A binder for this bacterial GIY-YIG domain-containing protein has to satisfy several kinds of chemistry at once. The site offers a strand whose backbone can take hydrogen bonds, exposed aromatic and aliphatic side chains, and a flank rich in lysine and arginine. Covering these groups displaces water, and the binder must offer something in return.

The target sequence is MLIKHGYVYILANVYNTVLYIGVTSNLIKRIWEHKNSYVEGFTKKYNLHKLVYFETFENIEEAIIREKYLKGKNRNFKQKLIEKTNPHYNDLYNNIL

The starting design, a 63-residue minibinder, is MRIRISGRTARRIAREDLRRFRAEGGKVRDPDDAFTIAQLAERYLARNGLNPRDYEIDLDYDD

Backbone model:
């Protein structure tokens, strides 16, 4: 009841060339939505984005502050952050199910 | 060596691809969603004969 989790996360495409950041109160559901946001006419390869990094917070407000901080950082900073815990850019989605 | 595409540029090419996608009868639930923008930008590159492996896109960094 008192715990309302917040998550900041980073997604990457299969080639690790596209990075983007999100925030959510429900990480599993949000990533599922990304993976199942099929748009007619897109090939399946455009829907194969990976969860490469996430952080958990006790509340969504803390996650939003962190998200704003990360969005201000350049690509090299974000790559180092990811590589510290996930050097091979594995899809972490199955790990959080 | 990869060519960097800023977040601003990525959104511009995504809007261009969205316009063509809609002209083909395609529909997008939320054109401002980062996931959708990333998909459209990647599609734009592929449609113009460019390999996405050669282009780094950080939707959350303009410079």
């Amino acid at each position: 009841m008192l715990i309302k989790h917040g998550y900041v996360y980073i997604l990457a495409n299969v080639y690790n060339t596209v990075l983007y950041i999100g925030v959510t109160s429900n990480l599993i559901k949000r990533i599922w939505e990304h993976k199942n946001s099929y748009v007619e006419g897109f090939t399946k390869k455009y829907n194969l984005h990976k969860l490469v990094y996430f952080e958990t917070f006790e509340n969504i407000e803390e996650a939003i502050i962190r998200e704003k901080y990360l969005k201000g950082k350049n690509r090299n900073f974000k790559q180092k952050l990811i590589e510290k815990t996930n050097p091979h850019y594995n899809d972490l989605y199955n790990n959080i199910l | 060596m990869r060519i960097r595409i800023s977040g601003r540029t990525a959104r511009r090419i995504a809007r261009e691809d969205l316009r063509r996608f809609r002209a083909e009868g395609g529909k997008v639930r939320d054109p401002d969603d980062a996931f959708t923008i990333a998909q459209l930008a990647e599609r734009y590159l592929a449609r113009n004969g460019l390999n996405p492996r050669d282009y780094e896109i950080d939707l959350d960094y303009d410079d």

Nothing here is measured in a lab: the structures are predicted, and every outcome rests on a computed score for the interface.

At the start, the binder's second strand pairs with the backbone of target T17 and L19, while its second helix lies across target V18, Y20 and F42. Each candidate is made from the baseline, the best design so far, and compared with it. Mutations always refer to the binder.

The first candidate is F35N+E42L, both in the second helix. Binder F35 rests against target Y20, H34 and H49, while binder E42 touches target V18 and hydrogen-bonds to N13 and H49. The candidate ranks higher and becomes the baseline. N35 hydrogen-bonds to the backbone of target L48, and L42 sits against target V18 and Y46. Leucine plausibly suits these greasy neighbours better than a carboxylate, though either mutation could be responsible.

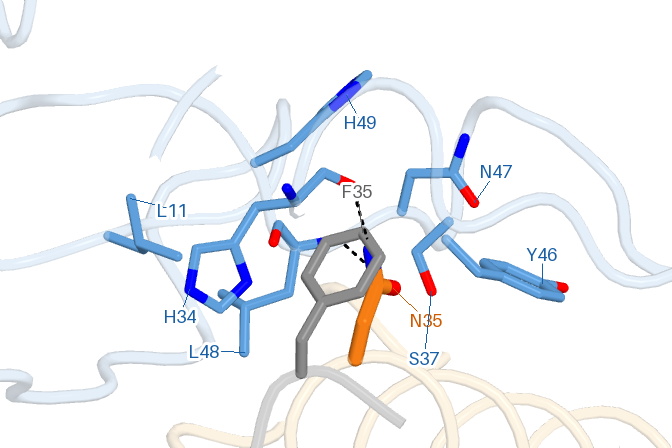
F35N beside target H34, L48 and H49, with the old side chain in gray, the new one in orange and target residues in blue. In every panel, a dashed line is a polar contact in that particular model; a bond that most other predictions lack is treated as absent in the text.

L42M+R43L alters neighbouring helix positions, where binder L42 meets target V18 and Y46, and binder R43 lies on target F42 and Y46. By the score this pair is inferior, and the baseline stays. No reliable placement is predicted, so the new contacts are unknown. Flexible methionine may fit less snugly, or leucine may lack arginine's reach.

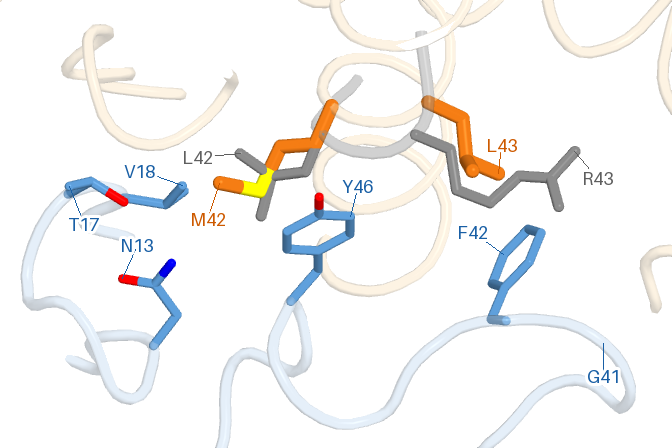
L42M+R43L with target V18, F42 and Y46.

R4L+N35K replaces two polar residues. In the first strand, binder R4 touches target R75 and hydrogen-bonds to N76, while N35 holds the backbone of target L48. The candidate ranks much lower and is dropped. Its position on the target is uncertain, but leucine cannot make a side-chain hydrogen bond, and lysine may be too long for asparagine's place.

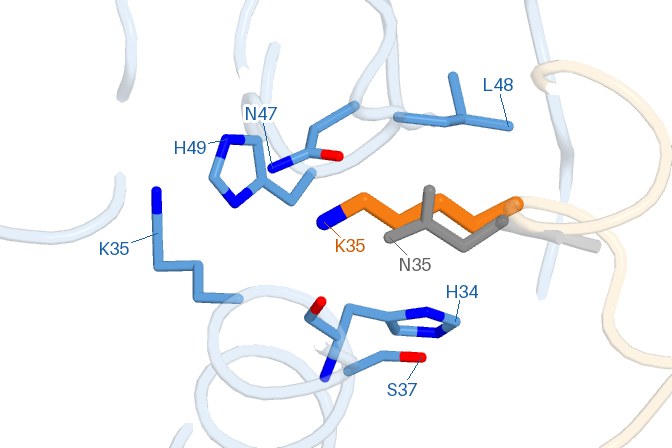
N35K laid onto the earlier design's pose, near target H34, L48 and H49.

In R53M+D58K, the loop arginine being replaced leans on target Y15, and the strand aspartate forms a salt bridge with target K78. The result is far inferior, leaving the baseline unchanged. The model finds no convincing arrangement. Putting lysine opposite lysine is a likely cost, although R53M may contribute.

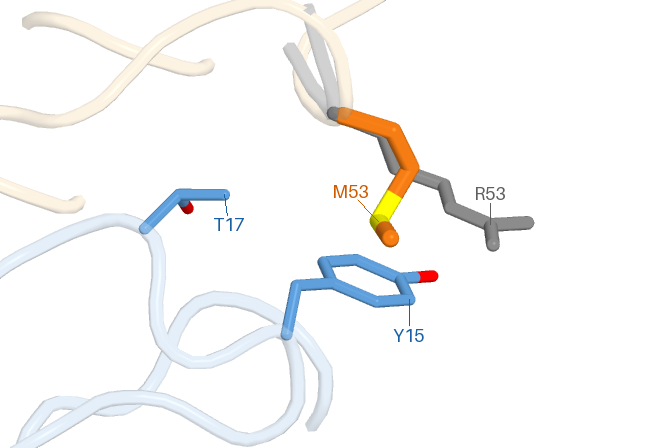
R53M laid onto the earlier design's pose, with target Y15 and T17.

E56Q removes a charge from the second strand, where binder E56 lies along target R75 and forms a salt bridge with it. This candidate ranks much higher and takes over as the baseline. Q56 still lies against R75, while binder F21 and Y61 gain contacts with target G41 and G72, respectively. Here the credit belongs to a single mutation, although the contacts do not fully explain it. Perhaps the neutral amide keeps the packing while costing less to strip of water.

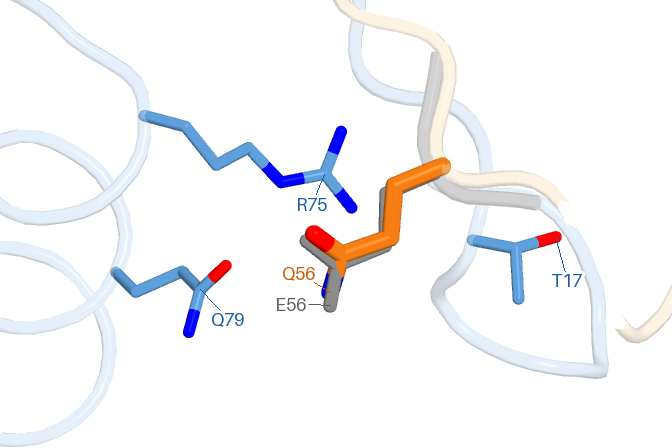
E56Q among target T17, R75 and Q79.

Next comes F21K+I57L. Binder F21, in the first helix, covers target V39, G41 and F42. Binder I57 pairs with the backbone of target T17 and L19 and touches V18. The score puts this candidate far lower, and it is set aside. No dependable complex emerges. Lysine probably makes a poor cover for a nonpolar patch, and leucine favors strands less than the beta-branched isoleucine does.

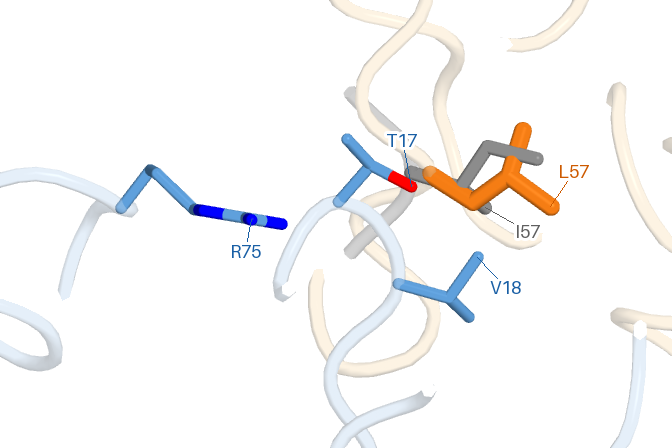
I57L laid onto the earlier design's pose, with target T17, V18 and R75.

Q39Y+D60N+Y61F spans the second helix and the tail. Binder Q39 touches target F42 and Y46 and hydrogen-bonds to N47 and the T43 backbone. Binder D60 forms a salt bridge with target K71, and Y61 lies over target G72, K73 and N74. Together the mutations rank much lower and are not kept. Y39 retains the packing without those hydrogen bonds, N60 loses the salt bridge, and F61 only grazes the target. Any of these losses could matter.

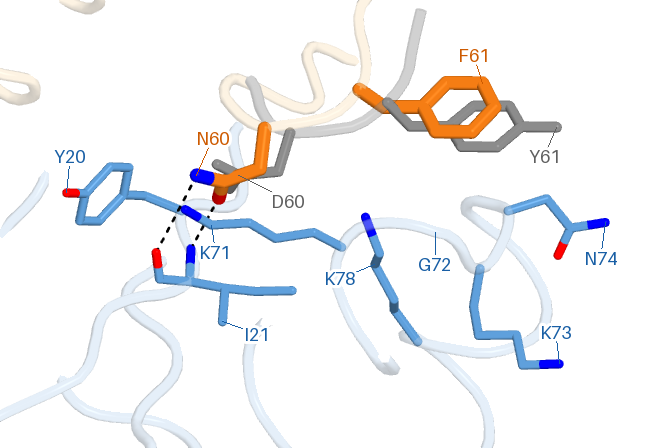
D60N+Y61F near target I21, K71, G72, K73 and N74.

R2L+Q39T pairs a change at binder R2, which just brushes target T17, with a shorter replacement for the hydrogen-bonding Q39. It proves far inferior, so the baseline holds. L2 makes no lasting contact. T39 still touches target F42 and Y46 but no longer bonds to T43 or N47, which suggests that packing alone may not replace glutamine's polar reach.

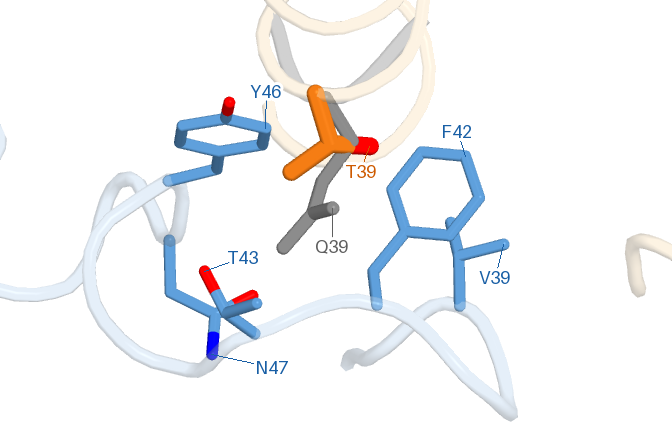
Q39T with target F42, T43, Y46 and N47.

With R53I+Y61V, branched aliphatic residues replace the arginine on target Y15 and the tyrosine over target G72 to N74. This candidate ranks far lower and is discarded. I53 stays on Y15, but V61 scarcely reaches target Y20 and K71. The binder shifts, bringing its R4 near the like charge of target K78 and costing Q39 its bond to the target T43 backbone. The harm may come from this wider rearrangement.

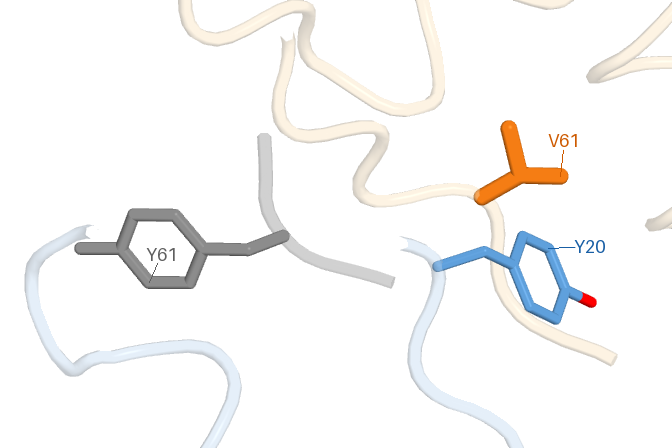
Y61V beside target Y20, with the old binder laid onto the new pose.

R2Y+L59A changes both strands. Binder R2 has only its faint contact with target T17, whereas L59 nestles against target V18 and Y20 and pairs with the L19 backbone. The baseline remains, as the candidate is much inferior. Its placement is unresolved. Alanine could keep the backbone bond, but would probably leave a hydrophobic gap.

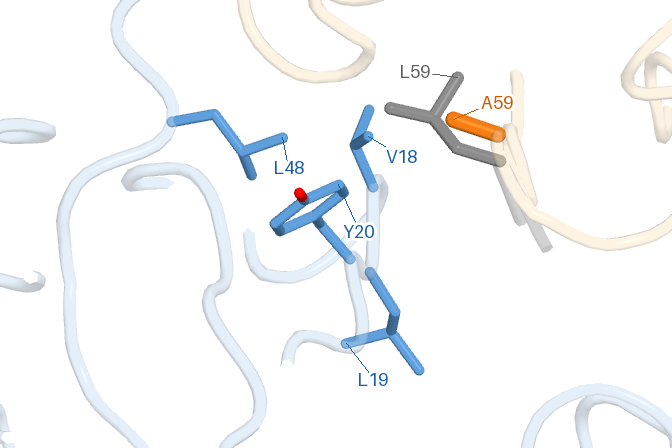
L59A among target V18, L19, Y20 and L48.

R2K+Q39R keeps the charge at the position skimming target T17 and adds one where glutamine bonds to target T43 and N47. It ranks much lower and goes no further, with no trustworthy structure to inspect. Tyrosine, threonine and arginine at binder position 39 have all accompanied large drops. That suggests a preference for glutamine, though none is tested alone.

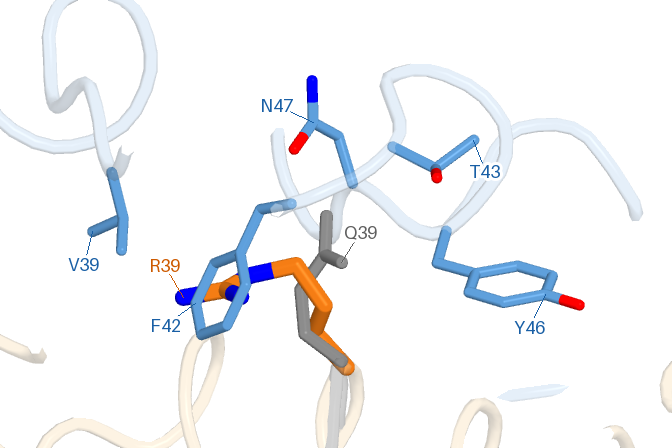
Q39R laid onto the earlier design's pose, near target F42, T43, Y46 and N47.

N51K+Y55T+Y61I involves three loop residues. Binder N51 has no stable target contact, Y55 grazes target T17, and Y61 covers target G72 to N74. The combination is superior by the score and becomes the baseline. K51 and T55 remain peripheral, while I61 packs against target Y20 and hydrogen-bonds through its backbone to K71. Binder D58 also gains a salt bridge with target R75. Isoleucine may reach Y20 better than the shorter valine, but the three mutations cannot be separated.

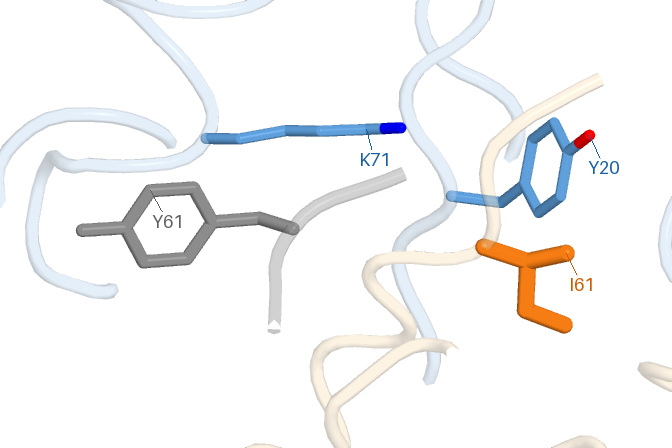
Y61I with target Y20 and K71, the old binder laid onto the new pose.

In T55S+D60M, the threonine barely meets target T17 and the aspartate rests against target K71. The candidate ranks far lower and is not adopted. S55 and M60 keep much the same contacts, although binder Q39 loses touch with target Y46. These small differences do not account for so large a drop.

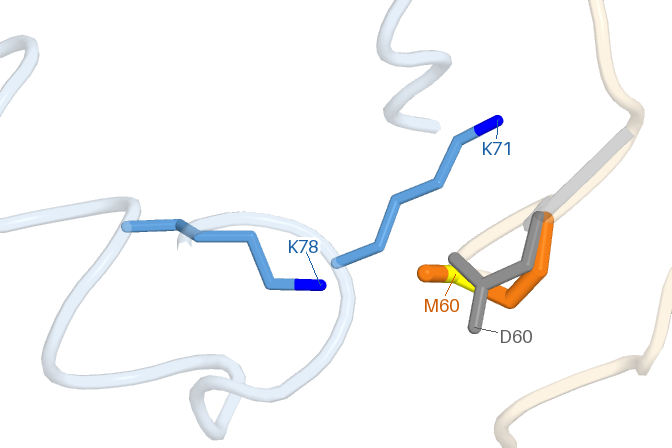
D60M near target K71 and K78.

Q56D+I61V shortens both the glutamine on target R75 and the isoleucine on target Y20. By the score it is far inferior, and the baseline stands. The prediction settles on no clear binding mode. Aspartate restores the charge whose removal helped at position 56, and valine may again fall short of Y20, so both are suspects.

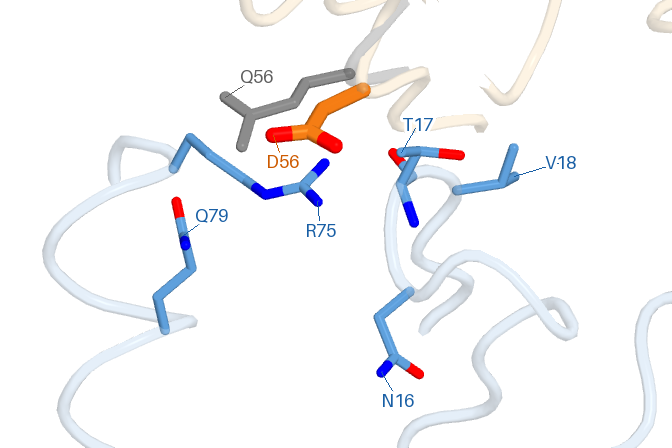
Q56D laid onto the earlier design's pose, with target T17, R75 and Q79.

R29K+A46E changes a loop arginine that hydrogen-bonds to the backbone of target N36 and a helix alanine that touches target Y46. This one ranks higher and is carried forward as the baseline. K29 has no persistent contact, but binder E46 packs against target K45 and Y46, forming a salt bridge with the lysine and a hydrogen bond with the tyrosine. The glutamate is the likelier source of the gain.

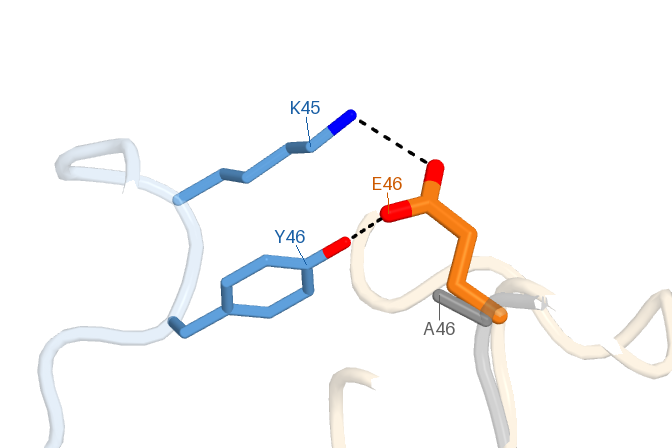
A46E with target K45 and Y46.

E46A+L59I removes that glutamate from target K45 and Y46 and swaps the strand leucine on target V18 for its isomer. The candidate ranks lower, so the baseline is retained. Binder A46 keeps only the contact with Y46, while I59 preserves the V18 packing and L19 backbone pairing. This supports a role for the glutamate, though isoleucine's shape could also matter.

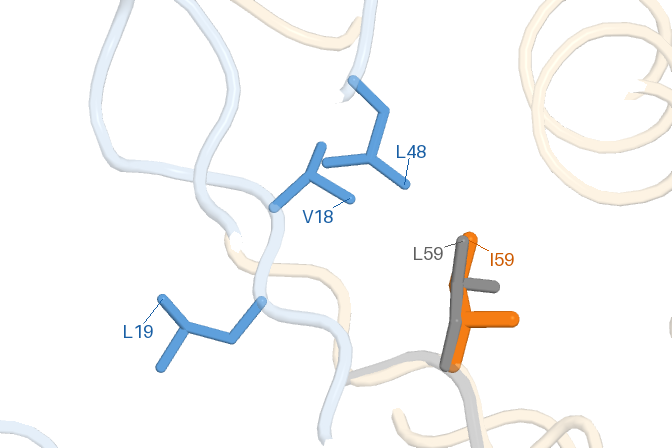
L59I beside target V18, L19 and L48.

The best design overall is the one reached with R29K+A46E. It carries R29K+F35N+E42L+A46E+N51K+Y55T+E56Q+Y61I, ranks much higher than the start, and has a confidently predicted interface.

Its sequence is MRIRISGRTARRIAREDLRRFRAEGGKVKDPDDANTIAQLALRYLERNGLKPRDTQIDLDIDD

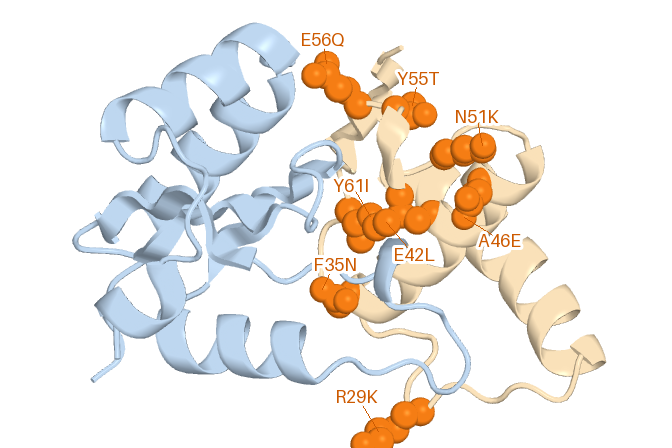
The whole final complex, with the target in pale blue, the binder in pale orange and side chains that differ from the start as orange spheres.

For this target, the predictions favor a binder strand paired with target T17 and L19, with binder I57, L59 and L42 supplying aliphatic cover for target V18. Binder F21 provides an aromatic face for target V39 and F42, and the long side chains of Q39 and R43 lie across target F42 and Y46. The favored design also has a small amide at binder position 35 bonding to the target L48 backbone, and isoleucine at 61, near target K71.

Charge is favored selectively. Binder E46 pairs with target K45, and D58 with target R75 and K78, yet at binder position 56 neutral glutamine is preferred to glutamate beside that same R75. This is the only preference shown by a lone mutation, so the others are more tentative.

The predictions argue against lysine at binder positions 21, 35 and 58, against shrinking L59 or I61, and against replacing Q39 or D60. They also caution against judging a salt bridge by its presence alone, since one is gained in a superior design and another is given up in a far superior one.